# Fitting a minibinder to a strand edge and its neighbouring helix

An exposed strand edge poses a double chemical problem: its backbone needs hydrogen-bond partners, while the nonpolar side chains around it need shelter from water. This site, on an NAD-binding protein from Gammaproteobacteria, also includes a helix and two arginines, and a 91-residue minibinder has to accommodate them all. Every structure and every change in binding described here is a computed prediction, with no laboratory measurement behind it.

Target sequence: PETTALTGHTILVGYGRVGSLVGAGLKQQGQPFLVIEDADKLVARLHDEAIETIAGNAARSDILKAANVAGAARLILAIPNAFEAGQI

Starting binder: NKVELRIEVFKEGRSIEELLKDLVQLLRSLLKTIFGFSEEEIKKVLKELKKLVKNRTAESELEVGGVDFEFYFDPKNFYLRVRITFDEPED

Backbone model:
């Protein structure tokens, strides 16, 4: 996937119940962010909200590269499986 | 079901003070919006985080408002993490 132009941004992994609340908080603060999500329903919702989204599994290096993890300031994991989240 | 929200703040070239400020600002907002914490509850959480950074403690934990917090600090790699663990409401 194509690499985001964002730098100094927040990368939010997961846009379920908790992730969407985090996203709302980031919007309220005016923090630049993008979301990594692999669930088609949630990706569609992110597009409806005009939020930059990378569809895929955040454990994959090509997905993290597309999210510009090297240039990011923050990473927030909001996914139910905390053990797998630790592998990122 | 237990849910984890993990916040990692990092970036080479930033001072520890800048990392702490960034995390404090973000965490204050999230505690208010997601968990509805009172200002007193937020103060307790932020006080522990600030203490961990000031004392250069590698990790710390506390429970506030039914939510578990674990803080991890690695000044060598310019890295702060907050792990927030709570029960997901049944819906």
């Amino acid at each position: 996937p194509e690499t985001t132009a964002l730098t100094g941004h927040t990368i939010l992994v997961g846009y379920g119940r908790v992730g969407s609340l985090v996203g709302a908080g980031l919007k309220q603060q005016g923090q630049p962010f993008l979301v990594i999500e692999d669930a088609d329903k949630l990706v569609a919702r992110l597009h409806d909200e005009a939020i930059e989204t990378i569809a895929g599994n955040a454990a994959r290096s090509d997905i993290l590269k597309a999210a510009n993890v090297a240039g990011a300031a923050r990473l927030i994991l909001a996914i139910p499986n905390a053990f797998e989240a630790g592998q990122i | 079901n237990k849910v984890e929200l993990r916040i990692e703040v990092f970036k080479e070239g930033r001072s520890i003070e800048e990392l702490l400020k960034d995390l404090v600002q973000l965490l204050r907002s999230l505690l208010k919006t997601i968990f509805g914490f009172s200002e007193e509850e937020i103060k307790k959480v932020l006080k522990e985080l600030k203490k961990l950074v000031k004392n250069r403690t590698a990790e710390s934990e506390l429970e506030v408002g039914g939510v578990d917090f674990e803080f991890y600090f690695d000044p060598k790699n310019f890295y702060l993490r907050v792990r927030i663990t709570f029960d997901e409401p049944e819906d």

At the start, the binder's first strand pairs with the backbone of target Ala73, Leu75 and Leu77. Its first helix lies against target Leu21, Val22 and Gln29, and its fourth strand reaches target Val18. Each step mutates the incumbent, the best design so far. Residues belong to the binder unless marked as the target's.

## The paired strand and its flanks

Step 1 combines Glu12Met and Glu88Asp. Glu12, in a loop, has no settled partner, and Glu88, on the fourth strand, only grazes target Arg17. Predicted binding is greatly improved, and both mutations carry forward. Met12 lies against target Gly71, Ala72 and Ala73, while Asp88 forms a salt bridge with target Arg17. A flexible nonpolar chain probably suits that loop of small residues, and the shorter acid may place its charge better, though their contributions cannot be separated.

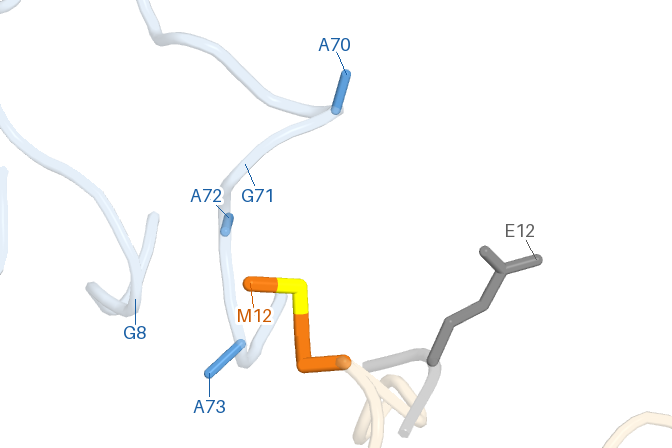
Glu12Met beside target Gly71, Ala72 and Ala73, with the old binder laid onto the new pose, the old side chain gray, the new one orange and target residues blue. These views use one predicted model apiece and draw its polar contacts as dashes; some don't hold up in repeat predictions, and the text doesn't count them.

Step 2 makes Glu4Asp, Glu8Trp and Asp22Tyr. On the first strand, Glu4 rests on target Ala82 and Ala85, and Glu8 pairs with the backbone of target Leu75; helical Asp22 forms a salt bridge with target Arg74. Predicted binding is sharply reduced, and the binder cannot be placed reliably. Losing the salt bridge or adding two bulky rings could be responsible.

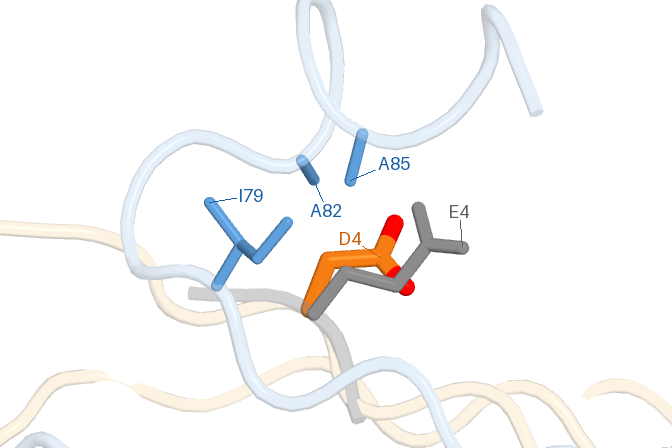
Glu4Asp with target Ile79, Ala82 and Ala85.

Step 3 brings Arg6Val, Ile34Leu and Phe86Glu. Arg6 pairs with and leans on target Leu77, and hydrogen-bonds to the backbone of target Ala85. Ile34 touches target Leu21, and Phe86 covers target Val18. The result is a large reduction in predicted binding. Val6 loses the bond to target Ala85, Leu34 keeps its contact, Glu86 finds no steady partner, and the Asp88 salt bridge disappears. Replacing an aromatic cover for valine with a charge is a likely cost.

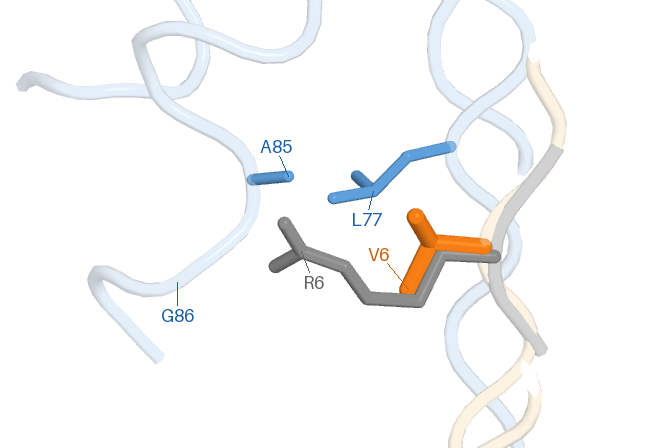
Arg6Val with target Leu77, Ala85 and Gly86.

In step 4, Ile7Val shortens the side chain lying on target Ile76, and Glu8Lys reverses the charge opposite target Leu75. Predicted binding is strongly reduced. Both contacts survive, although Glu4 leaves target Ala82 and Arg6 loses its bond to target Ala85. Valine may fill the space less well, or lysine may be unwelcome near an arginine-bearing surface; the contacts do not decide it.

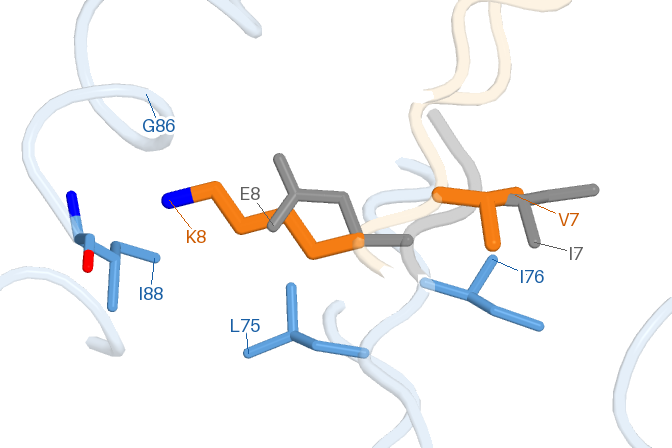
Ile7Val and Glu8Lys near target Leu75 and Ile76.

Step 5 pairs Leu5Ile with Ser29Ile. Leu5 reaches from the strand to target Val18, Val22 and Ala78, while helical Ser29 just brushes target Gly25 and Gln29. Predicted binding is essentially unchanged, so the incumbent stays. Ile5 retains only target Val18, whereas Ile29 settles against both of serine's neighbours. A loss on the strand may cancel a gain on the helix.

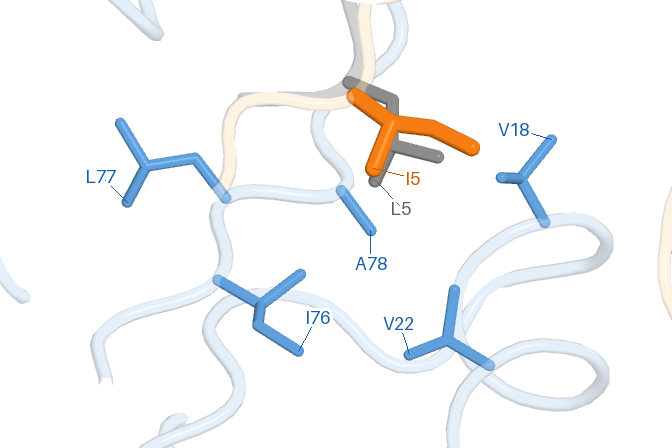
Leu5Ile among target Val18, Val22 and Ala78.

Step 6 alters both ends of the strand with Val3Ala and Phe10Asp. Val3 touches target Pro80, and Phe10 spreads over target Ala73, Arg74 and Leu75. Here predicted binding is greatly reduced. Ala3 still meets the proline, and Asp10 keeps the backbone bond to target Ala73 but none of the ring's packing. A short carboxylate is probably a poor cover for that patch.

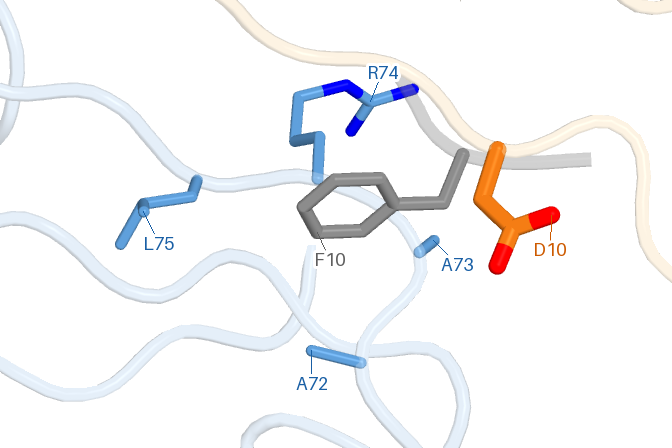
Phe10Asp against target Ala73, Arg74 and Leu75.

Step 7 tries Arg6Leu and Glu8Thr, at the residues paired with target Leu77 and Leu75. The pair leaves predicted binding about the same and is not kept. Both backbone bonds persist, and Leu6 still rests on target Leu77. Arginine's extra bond to target Ala85 is gone, which suggests that it is dispensable.

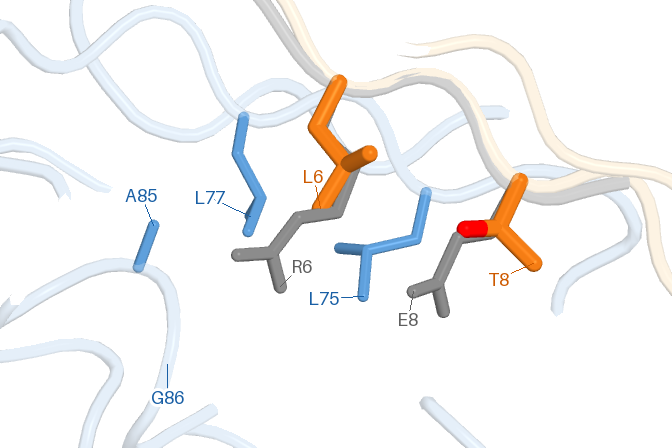
Arg6Leu and Glu8Thr opposite target Leu75, Leu77 and Ala85.

Step 8 changes the same paired residues with Arg6Asn and Glu8Arg, and adds Arg14Ala, removing a loop charge close to the like charge of target Arg74. Predicted binding is reduced. The strand stays paired, but Ala14 has no stable contact and Met12 slips off target Gly71 and Ala72. Arg14 may help shape its loop, although a positive charge at position 8 is again a suspect.

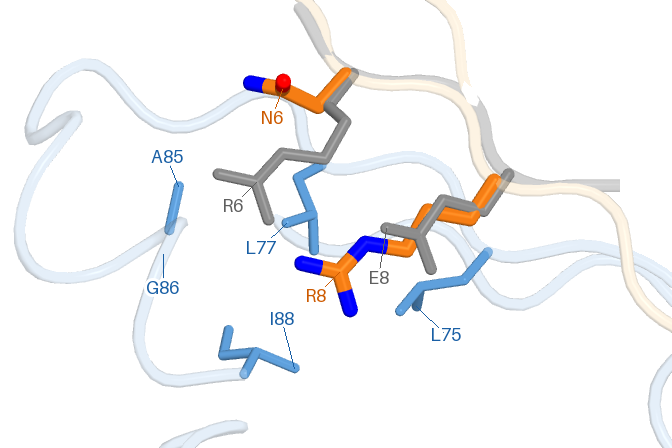
Arg6Asn and Glu8Arg with target Leu75, Leu77 and Ala85.

Step 9 introduces Arg6Asp, where arginine meets target Leu77 and Ala85, and Asp88Asn, where the acid bridges to target Arg17. A steep reduction in predicted binding follows. Asp6 holds target Leu77 alone, and Asn88 only skims the arginine. Since asparagine nearly matches aspartate in shape, the missing charge is a plausible cause, though the acid at position 6 may also hurt.

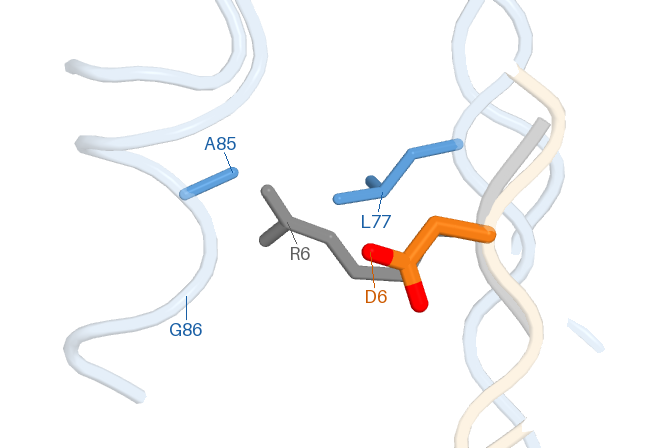
Arg6Asp beside target Leu77, Ala85 and Gly86.

## The loop and the first helix

Step 10 makes two loop mutations, Arg14Glu and Glu90Ser. Arg14 sits near target Arg74, and Glu90 lightly touches target Arg17. Predicted binding is reduced. Glu14 forms no salt bridge, Ser90 remains marginal, and Met12 again leaves target Gly71 and Ala72. Preserving the loop's shape seems to matter more than relieving an apparent repulsion.

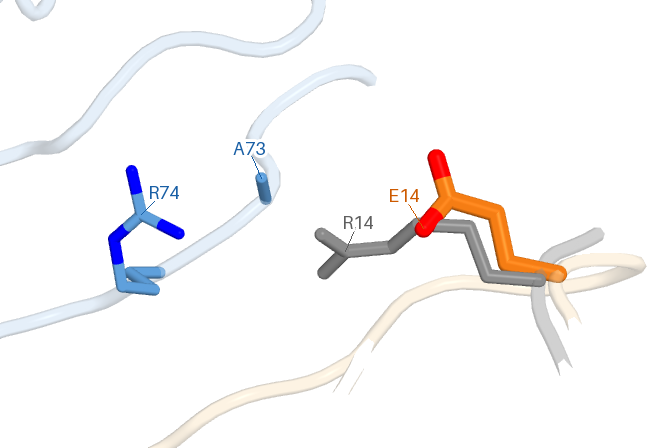
Arg14Glu near target Ala73 and Arg74.

Step 11 puts Asp22Gly and Leu26Lys into the first helix. Asp22 bridges to target Arg74, while Leu26 makes glancing contact with target Leu26, Gln29, Arg74 and Ile76. Predicted binding is severely reduced, with no trustworthy arrangement of the complex. Glycine removes the acid and may loosen the helix, and lysine could add repulsion near the arginine.

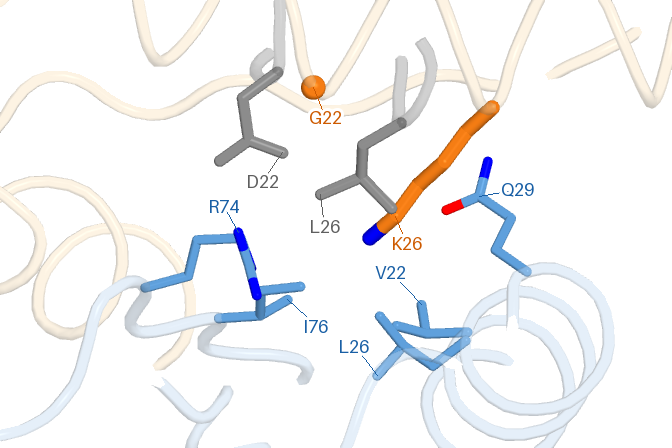
Asp22Gly and Leu26Lys, laid onto the earlier design's pose, with target Leu26, Arg74 and Ile76.

Step 12 combines Ser29Ile, Ile34Val and Asp91Ser. Ser29 grazes target Gly25 and Gln29, Ile34 rests on target Leu21, and terminal Asp91 scarcely reaches target Pro80. Predicted binding is improved, and all three enter the incumbent. Ile29 covers target Gly25 and Gln29, Val34 meets target Leu21 and Val22, and Thr33 closes onto target Gly25; Ser91 has no lasting contact. The helices probably fit more snugly, with isoleucine using the room that the target's glycine leaves.

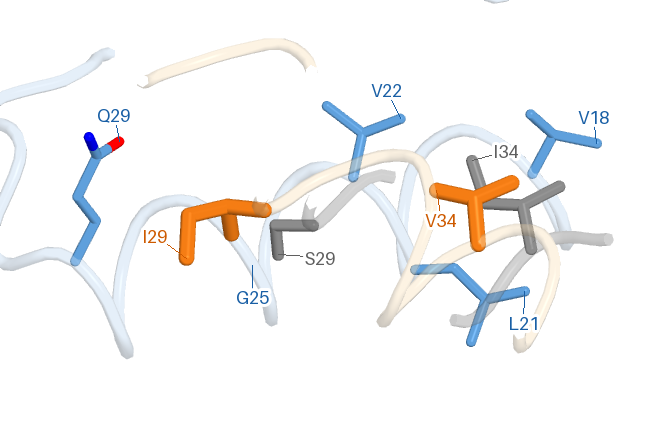
Ser29Ile and Ile34Val along target Leu21, Val22, Gly25 and Gln29.

## The target's arginines and the strand edge

Step 13 applies Arg14Gln, Asp22Ser and Asp88His. Arg14 lies near target Arg74, Asp22 bridges to that arginine, and Asp88 bridges to target Arg17. Together they greatly reduce predicted binding. Ser22 offers a hydrogen bond and His88 some packing, apparently poor substitutes for charge pairs. Gln14 has no steady partner, and Met12 once more loses target Gly71 and Ala72.

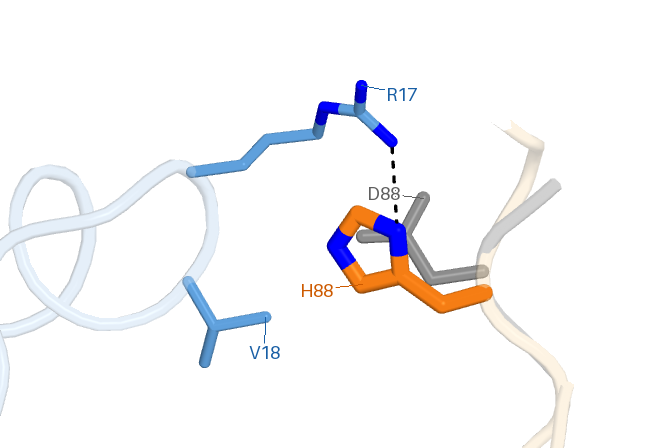
Asp88His beside target Arg17 and Val18.

Step 14 joins Arg6Leu to Phe10Lys. Arg6 contacts target Leu77 and Ala85, and Phe10 covers target Ala73, Arg74 and Leu75. Predicted binding holds roughly level, and the incumbent stands. Leu6 keeps target Leu77. Lys10 stays paired with target Ala73 and trades the ring's packing for hydrogen bonds to the backbone of target Val69 and Ala72. Lysine can donate to carbonyls, as aspartate cannot, which may explain their different fates here.

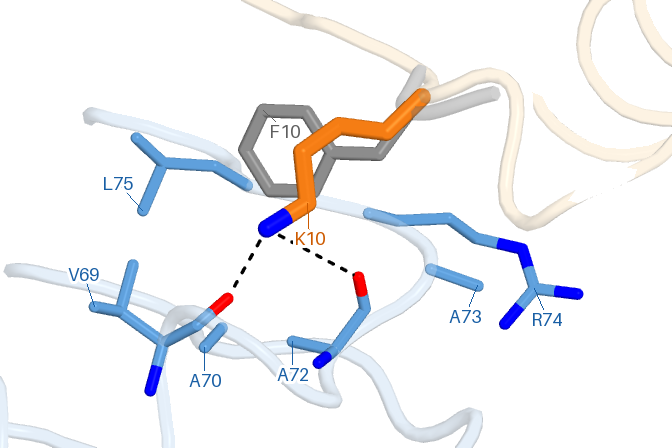
Phe10Lys with target Val69, Ala72, Ala73 and Leu75.

Step 15 makes Ile7Leu, over target Ile76, and Asp22Thr, at the salt bridge to target Arg74. Predicted binding is much reduced. Leu7 hardly reaches target Leu75 and Ile76, and Thr22 touches the arginine without balancing its charge. Either loss could matter, since leucine has isoleucine's volume but branches differently and favors strands less.

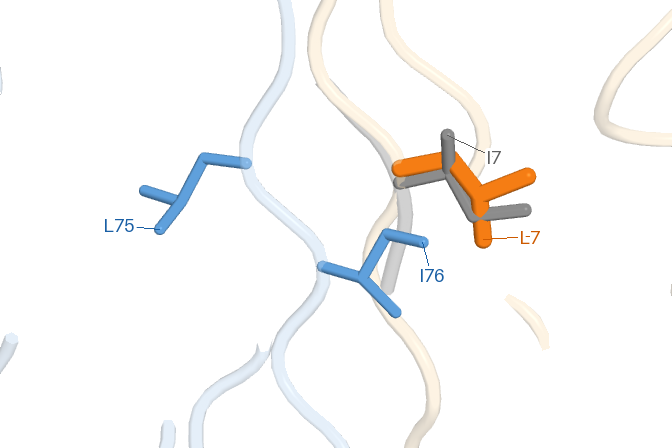
Ile7Leu opposite target Leu75 and Ile76.

Step 16 brings Glu4Thr, Glu8Thr and Lys47Ser. Glu4 now only skirts the target around Ile79 and Ala82, Glu8 pairs with target Leu75, and Lys47, on the second helix, has no regular target contact. Predicted binding is improved, making this the incumbent. The contacts hardly change and do not explain the gain. Threonine's preference for strands might steady the binding edge, though Glu8Thr brings no net gain alongside Arg6Leu in step 7.

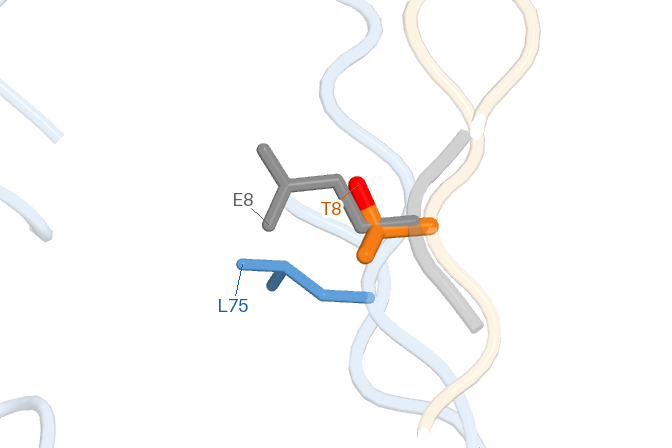
Glu8Thr opposite target Leu75.

## The face of the target helix

Step 17 combines Lys2Met, Arg14Ile and Phe86Tyr. Lys2 brushes target Pro80, Arg14 neighbours target Arg74, and Phe86 lies on target Val18. Predicted binding is heavily reduced. Met2 stays peripheral, Ile14 finds no partner, Tyr86 only grazes the valine, and Met12 loses target Gly71 and Ala72. The added hydroxyl may suit this nonpolar spot poorly, but the disturbed loop could equally be responsible.

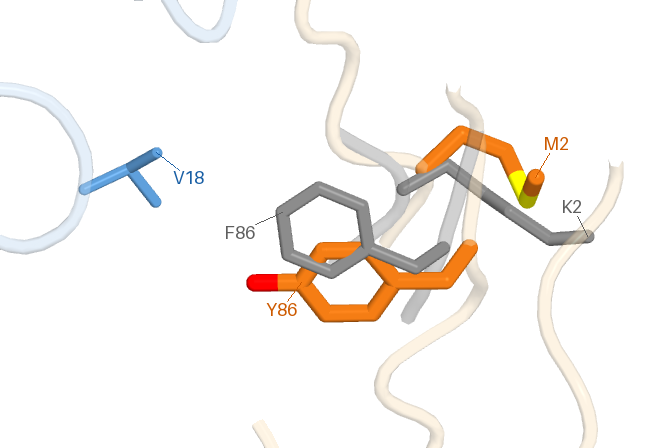
Phe86Tyr and Lys2Met, shown with target Val18.

Step 18 tries Ile29Leu, Val34Phe and Glu90Val. Ile29 covers target Gly25 and Gln29, Val34 meets target Leu21 and Val22, and Glu90 leans on target Arg17. The reduction in predicted binding is large. Leu29 and Val90 retain those partners, but Phe34 exchanges target Val22 for Val18, and Thr33 lifts off target Gly25. The bulky ring may wedge the helices apart.

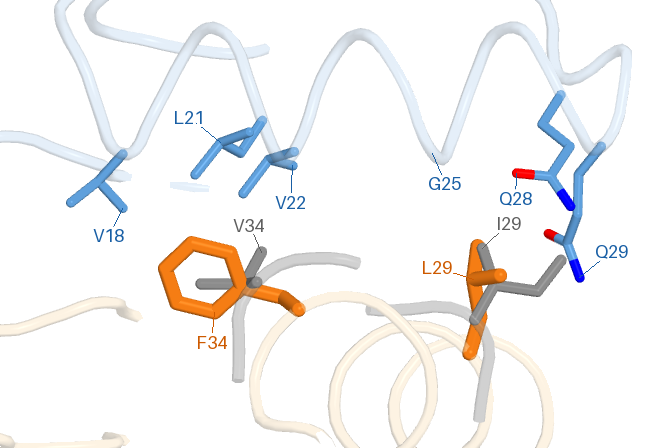
Ile29Leu and Val34Phe along target Val18, Leu21, Val22, Gly25 and Gln29.

## The interface as a whole

The best design is the incumbent from step 16, with predicted binding greatly improved over the start and a confidently modelled interface. It carries Glu4Thr, Glu8Thr, Glu12Met, Ser29Ile, Ile34Val, Lys47Ser, Glu88Asp and Asp91Ser.

Final binder: NKVTLRITVFKMGRSIEELLKDLVQLLRILLKTVFGFSEEEIKKVLSELKKLVKNRTAESELEVGGVDFEFYFDPKNFYLRVRITFDDPES

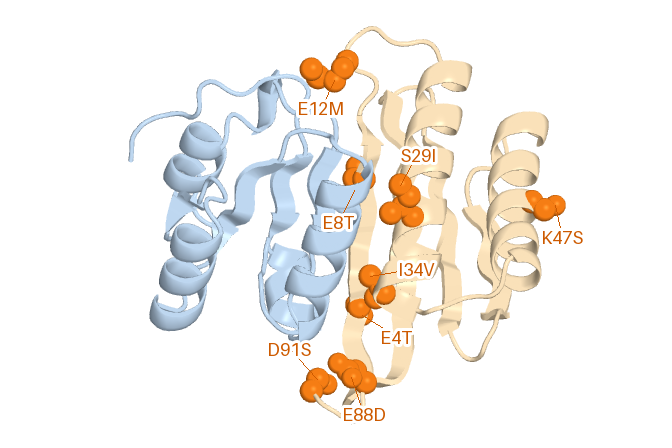
The final complex, with the target pale blue, the binder pale orange and side chains that differ from the start as orange spheres.

Because every step changes several residues, preferences at single positions remain inferences. The predictions favor a strand paired through binder positions 6, 8 and 10, with Leu5 and Ile7 supplying nonpolar packing. Position 6 accepts arginine or leucine, threonine suits positions 4 and 8, and position 10 takes either a ring that covers the surface or a lysine that reaches the target's backbone. Beyond the strand, they favor Met12 against the target's glycine and alanine loop, with Arg14 retained: every replacement tried coincides with Met12 losing contacts.

Against the target helix, the predictions favor closely fitted nonpolar side chains, namely Ile29, Leu30, a compact Val34 and Phe86. They also favor an acid for each arginine, Asp22 for target Arg74 and Asp88 for target Arg17. The changes they argue against are neutralizing those acids, reshaping Ile7, placing a positive or bulky aromatic residue at position 8, putting aspartate at 10, crowding position 34, and adding polarity at 86.